The starting design is a nanobody aimed at a putative bacterial pterin-4-alpha-carbinolamine dehydratase. It leans mainly on CDR2, which lies against the end of a target strand and the target's C-terminus, with CDR1 and CDR3 at the margins. All structures and binding effects here are inferred by computation rather than observed.

Target: MQLTEEQINELLRGHPDWARNGDGIERTFEFGSFVAAFGFMSSVALISENLFHHPEWRNVYGTVQIRITDHDAGGISTNDLAWIERVDALL

Starting design: QVQLVETGGGLVQAGGSLRLSCAASGSTSSIRRMGWFRQAPGKEREFVATITMIFGVLYYADSVKGRFTISRDNGKNMVYLQMHSLKPEDTAIYYCAASLTGISNRVEDMDYWGQGTQVTVSS

Numbering is sequential along each chain, not an antibody scheme. In CDR2, binder T52, M53 and I54 hydrogen-bond to the target's last residue, L91. Binder F55 rests on a target helix at G39, F40 and S43, V57 covers target F29 and F31, L58 pairs backbones with target E30, and Y59 hydrogen-bonds to target D17 and R27. In CDR1, R32 reaches the backbone of target A89 and R33 forms a salt bridge with target D17. In CDR3, I103 meets target P16.

Each mutant is made from, and compared with, the best design so far, called the working design. Mutations always refer to the binder.

Under S29F, M53R and I54R, the interface is predicted to become stronger. Position 29 in CDR1 has no steady contact before or after. R53 gives up its backbone bond to target L91, while R54 keeps isoleucine's contacts with target L90 and L91, probably through its long aliphatic stem. Binder F55 trades target L90 for F31. The contacts do not clearly explain the gain. This becomes the working design.

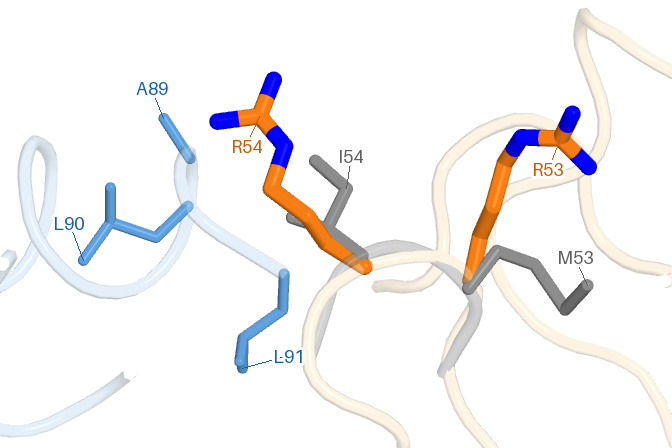
I54R and M53R beside target A89, L90 and L91, with old side chains gray, new ones orange and target residues blue. Here and below, any dashes link polar atoms that lie close in one sampled model; only those that persist from model to model count as bonds in the text.

As a result of F55Y, V57K and S104D, much predicted affinity is lost. The model cannot place this mutant reliably. F55 and V57 lay against the target's phenylalanines, where a hydroxyl or a charge may be costly to bury, and S104 lay against target P16, next to acidic D17. The mutant is dropped.

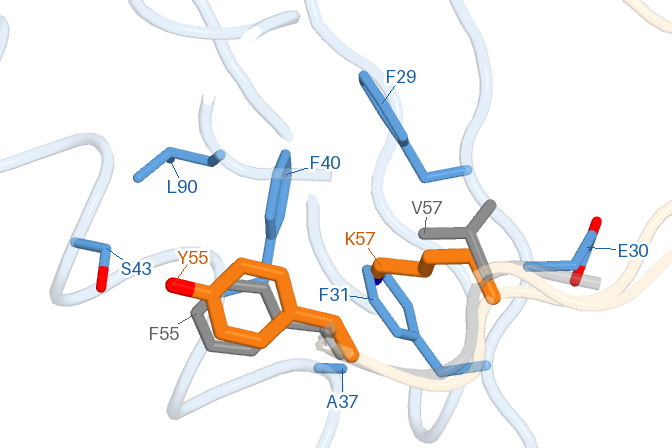
F55Y and V57K laid onto the earlier design's pose, near target F29, F31, F40 and S43.

L58I is predicted to be affinity-reducing. The backbone bond to target E30 survives, but the side chain leaves target F31, and a new contact between binder F55 and target L90 does not compensate. Branching next to the backbone may fit this spot less well. Leucine stays.

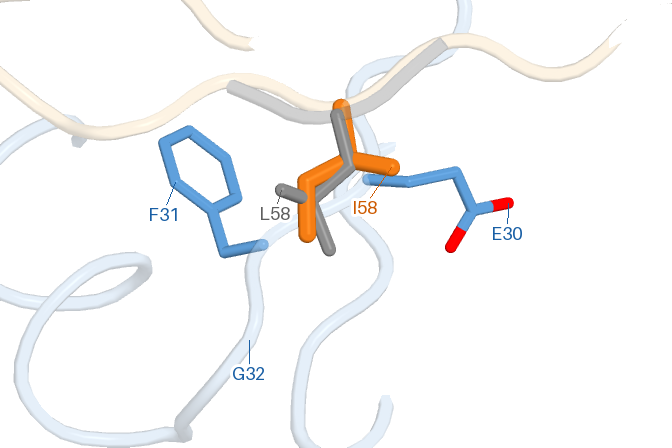
L58I beside target E30, F31 and G32.

With the binder altered by L58Y, Y59D and I103N, its modelled grip stays about as it was. Y58 reproduces leucine's contacts. D59 loses tyrosine's hydrogen bonds and sits near the like charge of target D17, and N103 only grazes the region around target P16. New contacts, from binder R32 to target A89 and binder R106 to target P16, may offset this. The working design is unchanged.

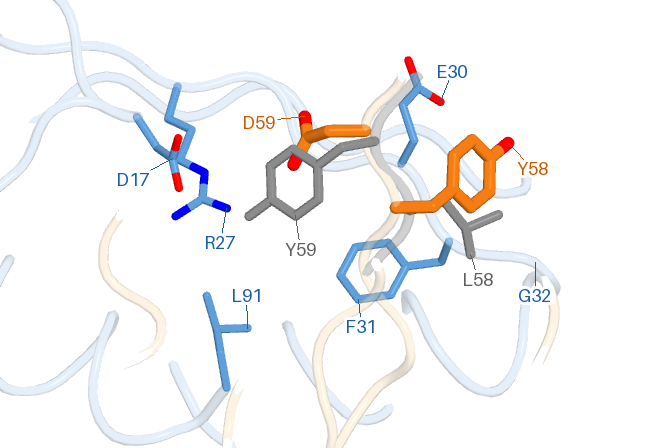
L58Y and Y59D near target D17, R27, E30 and F31.

It seems that F55M favors predicted binding. Phenylalanine touched target F31, G39 and F40. Methionine keeps F40, reaches L90 and L91, and bonds to the L91 backbone, as binder T52 now does too. A flexible nonpolar chain may let the loop settle closer to the target's C-terminus. M55 is carried forward.

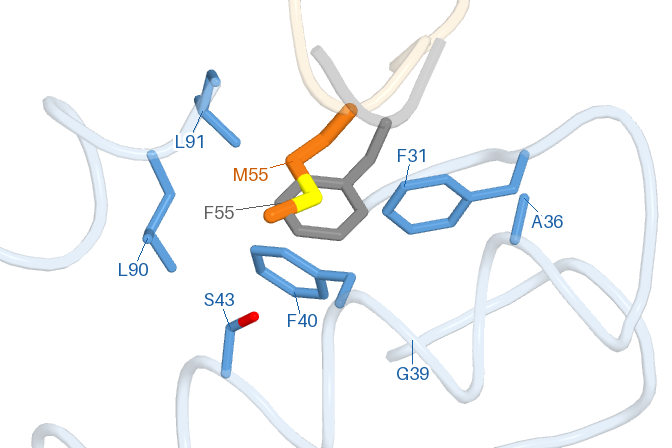
F55M among target F31, F40, L90 and L91.

The computed binding call for R54Q, L58I and Y59R is a large loss. Q54 lacks arginine's contact with target L90 and its hydrogen bond to the target A89 backbone. I58 keeps leucine's contacts this time, and R59 exchanges hydrogen bonds with target D17 and R27 for a salt bridge to D17. That ion pair does not rescue the set, which is discarded.

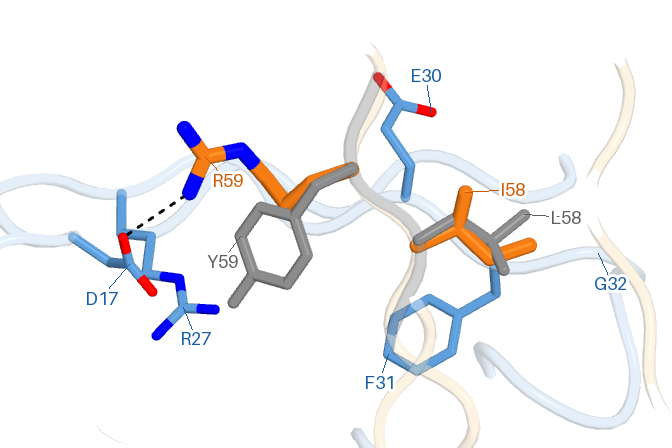
L58I and Y59R near target D17, R27, E30 and F31.

Under R32F, G56S and L58F, the interface is expected to become far weaker. No dependable binding position emerges. Phenylalanine cannot replace R32's hydrogen bonds to the backbone of target D88 and A89, and side-chain bulk added at 56 or 58 may crowd target E30 and F31. None is kept.

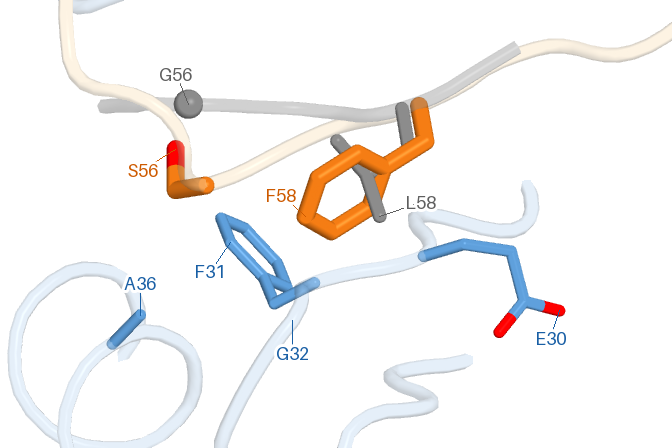
L58F and G56S laid onto the earlier design's pose, near target E30, F31 and G32.

R32V, V57M and L58Q cost a great deal of predicted affinity. The mutant's placement is uncertain, so explanations rest on the old contacts. Valine removes the same hydrogen-bond donor at 32, methionine lengthens the side chain facing target F29 and F31, and glutamine makes 58 polar. The working design stands.

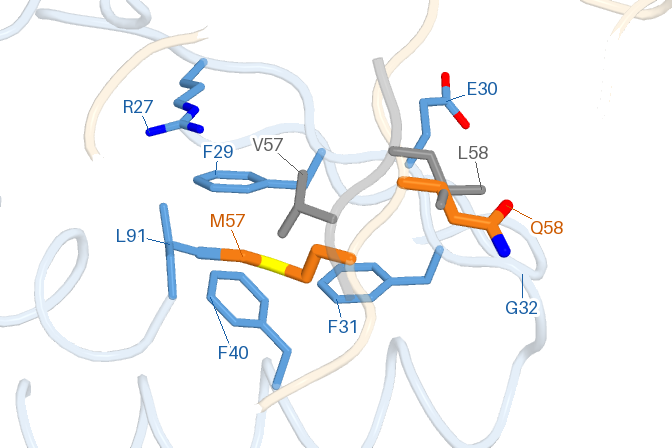
V57M and L58Q near target F29, E30 and F31.

M55V, V57Y and L58R are computed to be strongly affinity-reducing. Again the docking is unresolved. Valine may be too short to span target F40, L90 and L91 as methionine did, tyrosine is much bulkier than V57, and arginine brings charge near target F31, although E30 is also close. All are set aside.

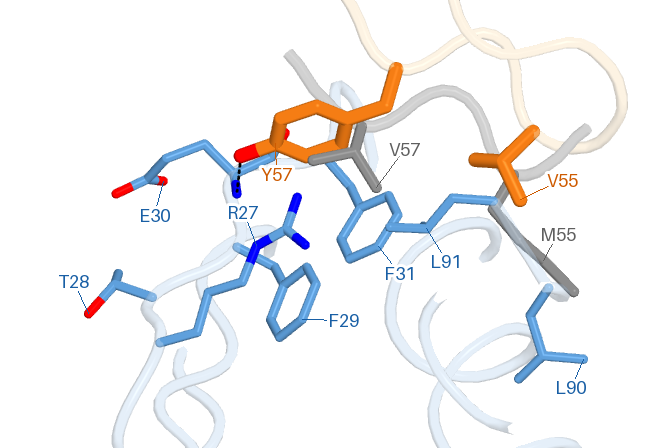
V57Y and M55V near target F29, F31, L90 and L91.

T101S, I103L and S104G alter CDR3, and the predicted grip tightens. Position 101 remains away from the target. L103 keeps target P16 and adds D88. Where S104 only brushed P16, G104 makes a backbone hydrogen bond to target D17, which loses its bond to binder Y59. Shedding the side chain may let the backbone approach, though no mutation is isolated here. All three enter the working design.

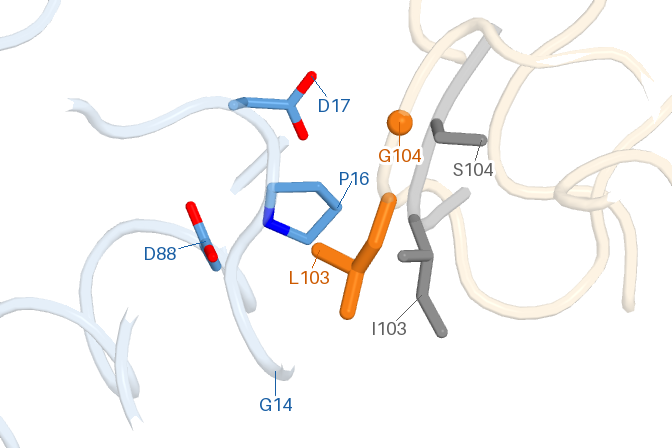
I103L and S104G near target P16, D17 and D88.

Placed in the working design, V57F appears highly unfavorable to predicted binding. The model no longer settles on a pose. Valine sat against target F29 and F31, and since phenylalanine is also nonpolar, size or shape is the likely problem. That fits the poor showing of the mutants carrying lysine, methionine or tyrosine here. Valine stays.

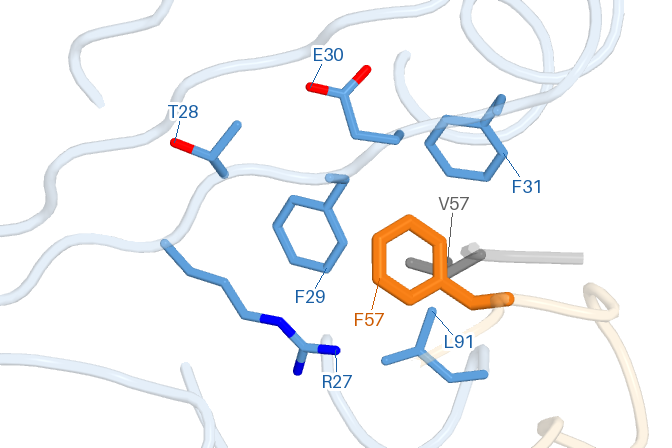
V57F beside target F29, F31 and L91.

For T52A, the predicted call is a loss. Alanine still touches target L91 but has no hydroxyl to bond to its backbone, and binder M55 loses its own backbone bond to L91. Threonine probably helps seat this version of the loop, and it is retained.

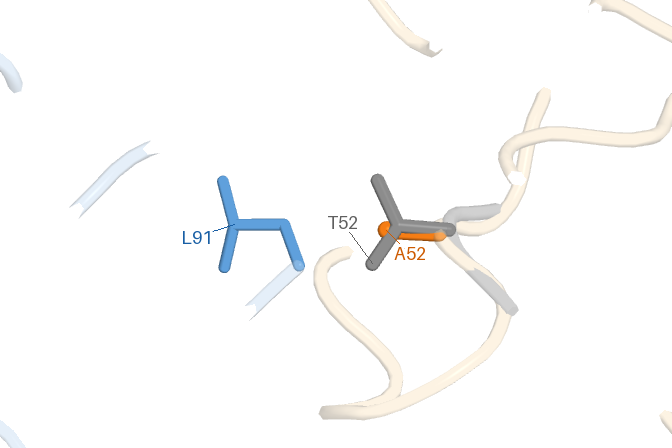
T52A beside target L91.

Under R33Y, L58Y and G104Y, the modelled interface becomes much weaker. No trustworthy pose is found. R33Y removes the salt bridge to target D17, and G104Y adds a large ring where the backbone bonded to that same aspartate. Y58 was tolerated earlier, so suspicion falls on the other two. The mutant is not adopted.

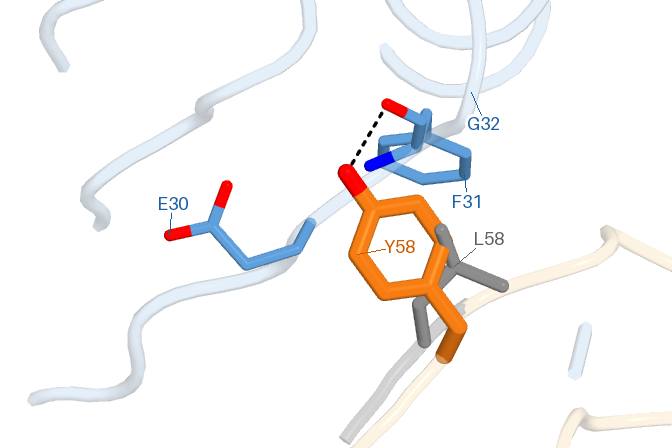
L58Y beside target E30, F31 and G32.

With R54S, predicted affinity falls sharply. Serine keeps the backbone bond to target L91 but loses arginine's side-chain contact with L91 and its hydrogen bond to the target A89 backbone. Backbone pairing alone seems insufficient, so R54 remains.

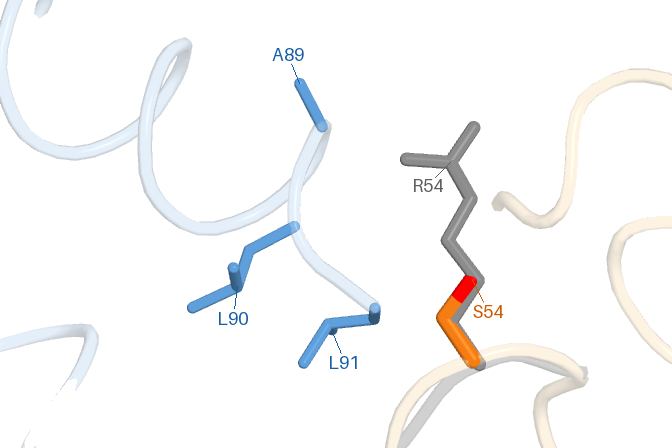
R54S beside target A89, L90 and L91.

R32Q is modelled as affinity-reducing. Arginine bonded to the backbone of target D88 and A89, whereas glutamine merely skims target L91. Carbonyls at a helix's C-terminal end suit a long, positively charged donor, which may be why a shorter neutral one falls short. R32 is kept.

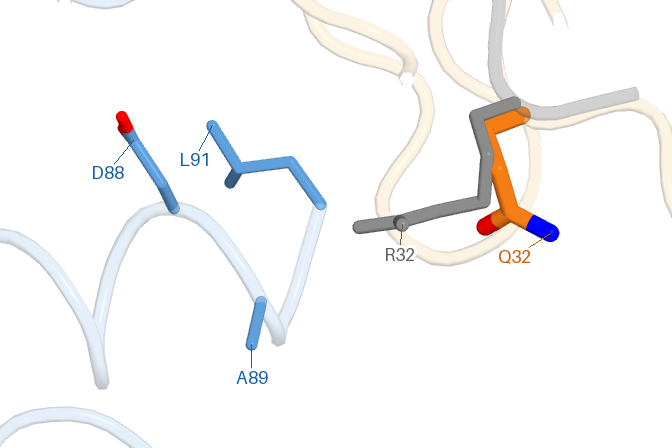
R32Q near target D88, A89 and L91.

The binder is altered by M55F, L58Y and Y59S, and its computed grip tightens. F55 covers target F31, G39, F40 and L91, giving up methionine's L90 contact and backbone bond. Y58 preserves leucine's contacts, and S59 drops the hydrogen bond to target R27. Binder R54 gains a bond to the target L90 backbone, while T52 and R53 lose theirs to L91. Methionine was preferred earlier, so the best residue at 55 may depend on its neighbors. This becomes the working design.

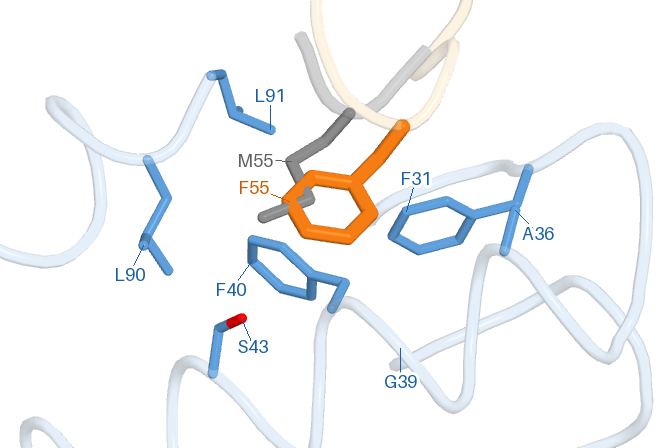
M55F among target F31, G39, F40, L90 and L91.

F55P, G102T and L103Y look very unfavorable to predicted binding. The complex cannot be modelled with confidence. Proline removes the ring lying on the target helix and constrains CDR2, while the larger CDR3 residues may crowd target P16, D17 and D88. They are not carried forward.

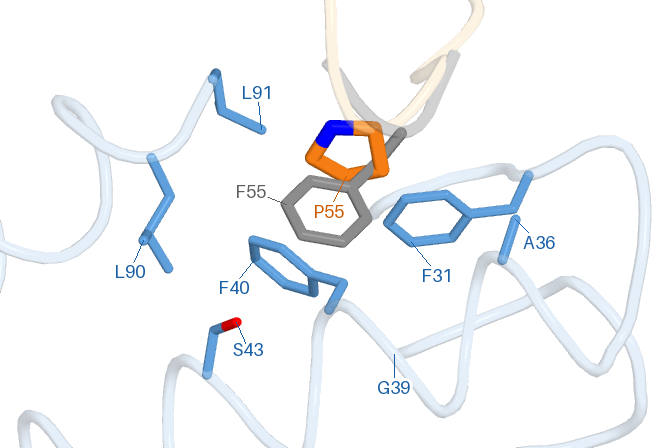
F55P near target F31, G39, F40 and L91.

The computed call for Y58L, L100Y and L103I is a large loss. L58 makes tyrosine's contacts, and position 100 touches nothing steadily either way. I103 keeps target P16 but loses D88, and binder F55 and V57 both leave target L91. These changes only partly explain so large a drop. The working design holds.

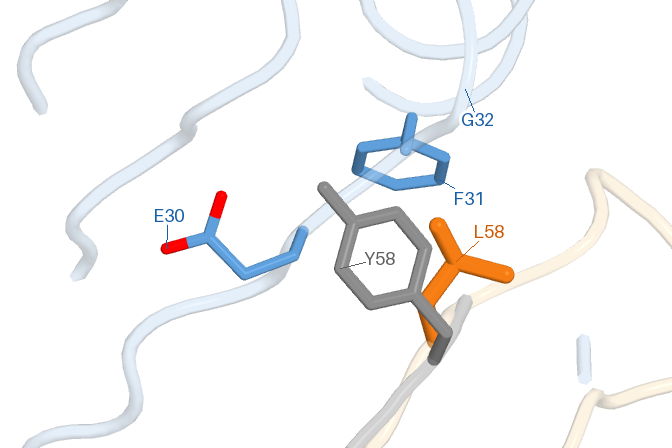
Y58L beside target E30, F31 and G32.

Under R54I, Y58T and G104S, the interface is predicted to become far weaker. I54 loses target L90, T58 retains only the backbone bond to target E30, and S104 swaps the bond to target D17 for contact with P16. Binder R32 and L103 also let go of target D88. With all three loops affected, no single cause stands out. The mutant is dropped.

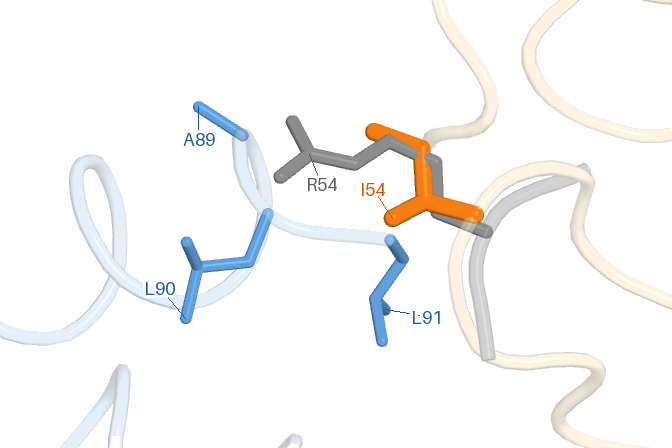
R54I beside target A89, L90 and L91.

The best design overall is the working design reached with M55F, L58Y and Y59S. It differs from the start by S29F, M53R, I54R, L58Y, Y59S, T101S, I103L and S104G, and is predicted to bind far better, with a confidently modelled interface.

Final design: QVQLVETGGGLVQAGGSLRLSCAASGSTFSIRRMGWFRQAPGKEREFVATITRRFGVYSYADSVKGRFTISRDNGKNMVYLQMHSLKPEDTAIYYCAASLSGLGNRVEDMDYWGQGTQVTVSS

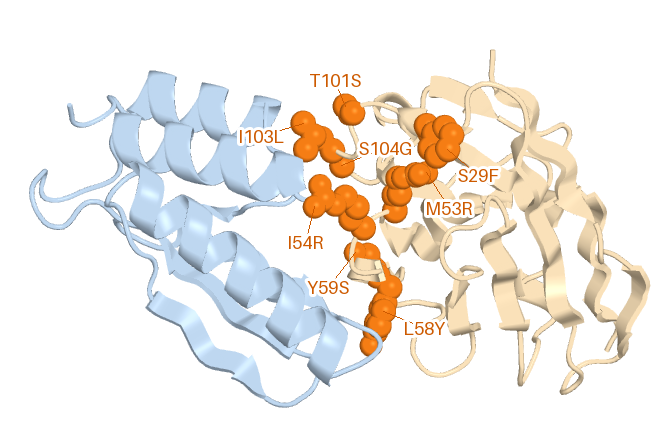
The whole final complex, target pale blue and binder pale orange, with side chains that differ from the start as orange spheres.

The predictions favor a binder that holds the target's C-terminus with long hydrogen-bond donors, R32 and R54, supported by T52. Against the target's phenylalanines, they favor a sizable nonpolar residue at 55 (phenylalanine or methionine, depending on context) and compact valine at 57. Position 58 pairs backbones with target E30 and does best with tyrosine or leucine, while 59 can do without a contact. Around target P16, D17 and D88, the favored set is R33, L103 and G104, though none is tested alone. They argue against enlarging 57, shortening either arginine at the target's C-terminus, removing the hydroxyl at 52, and branching next to the backbone at 58.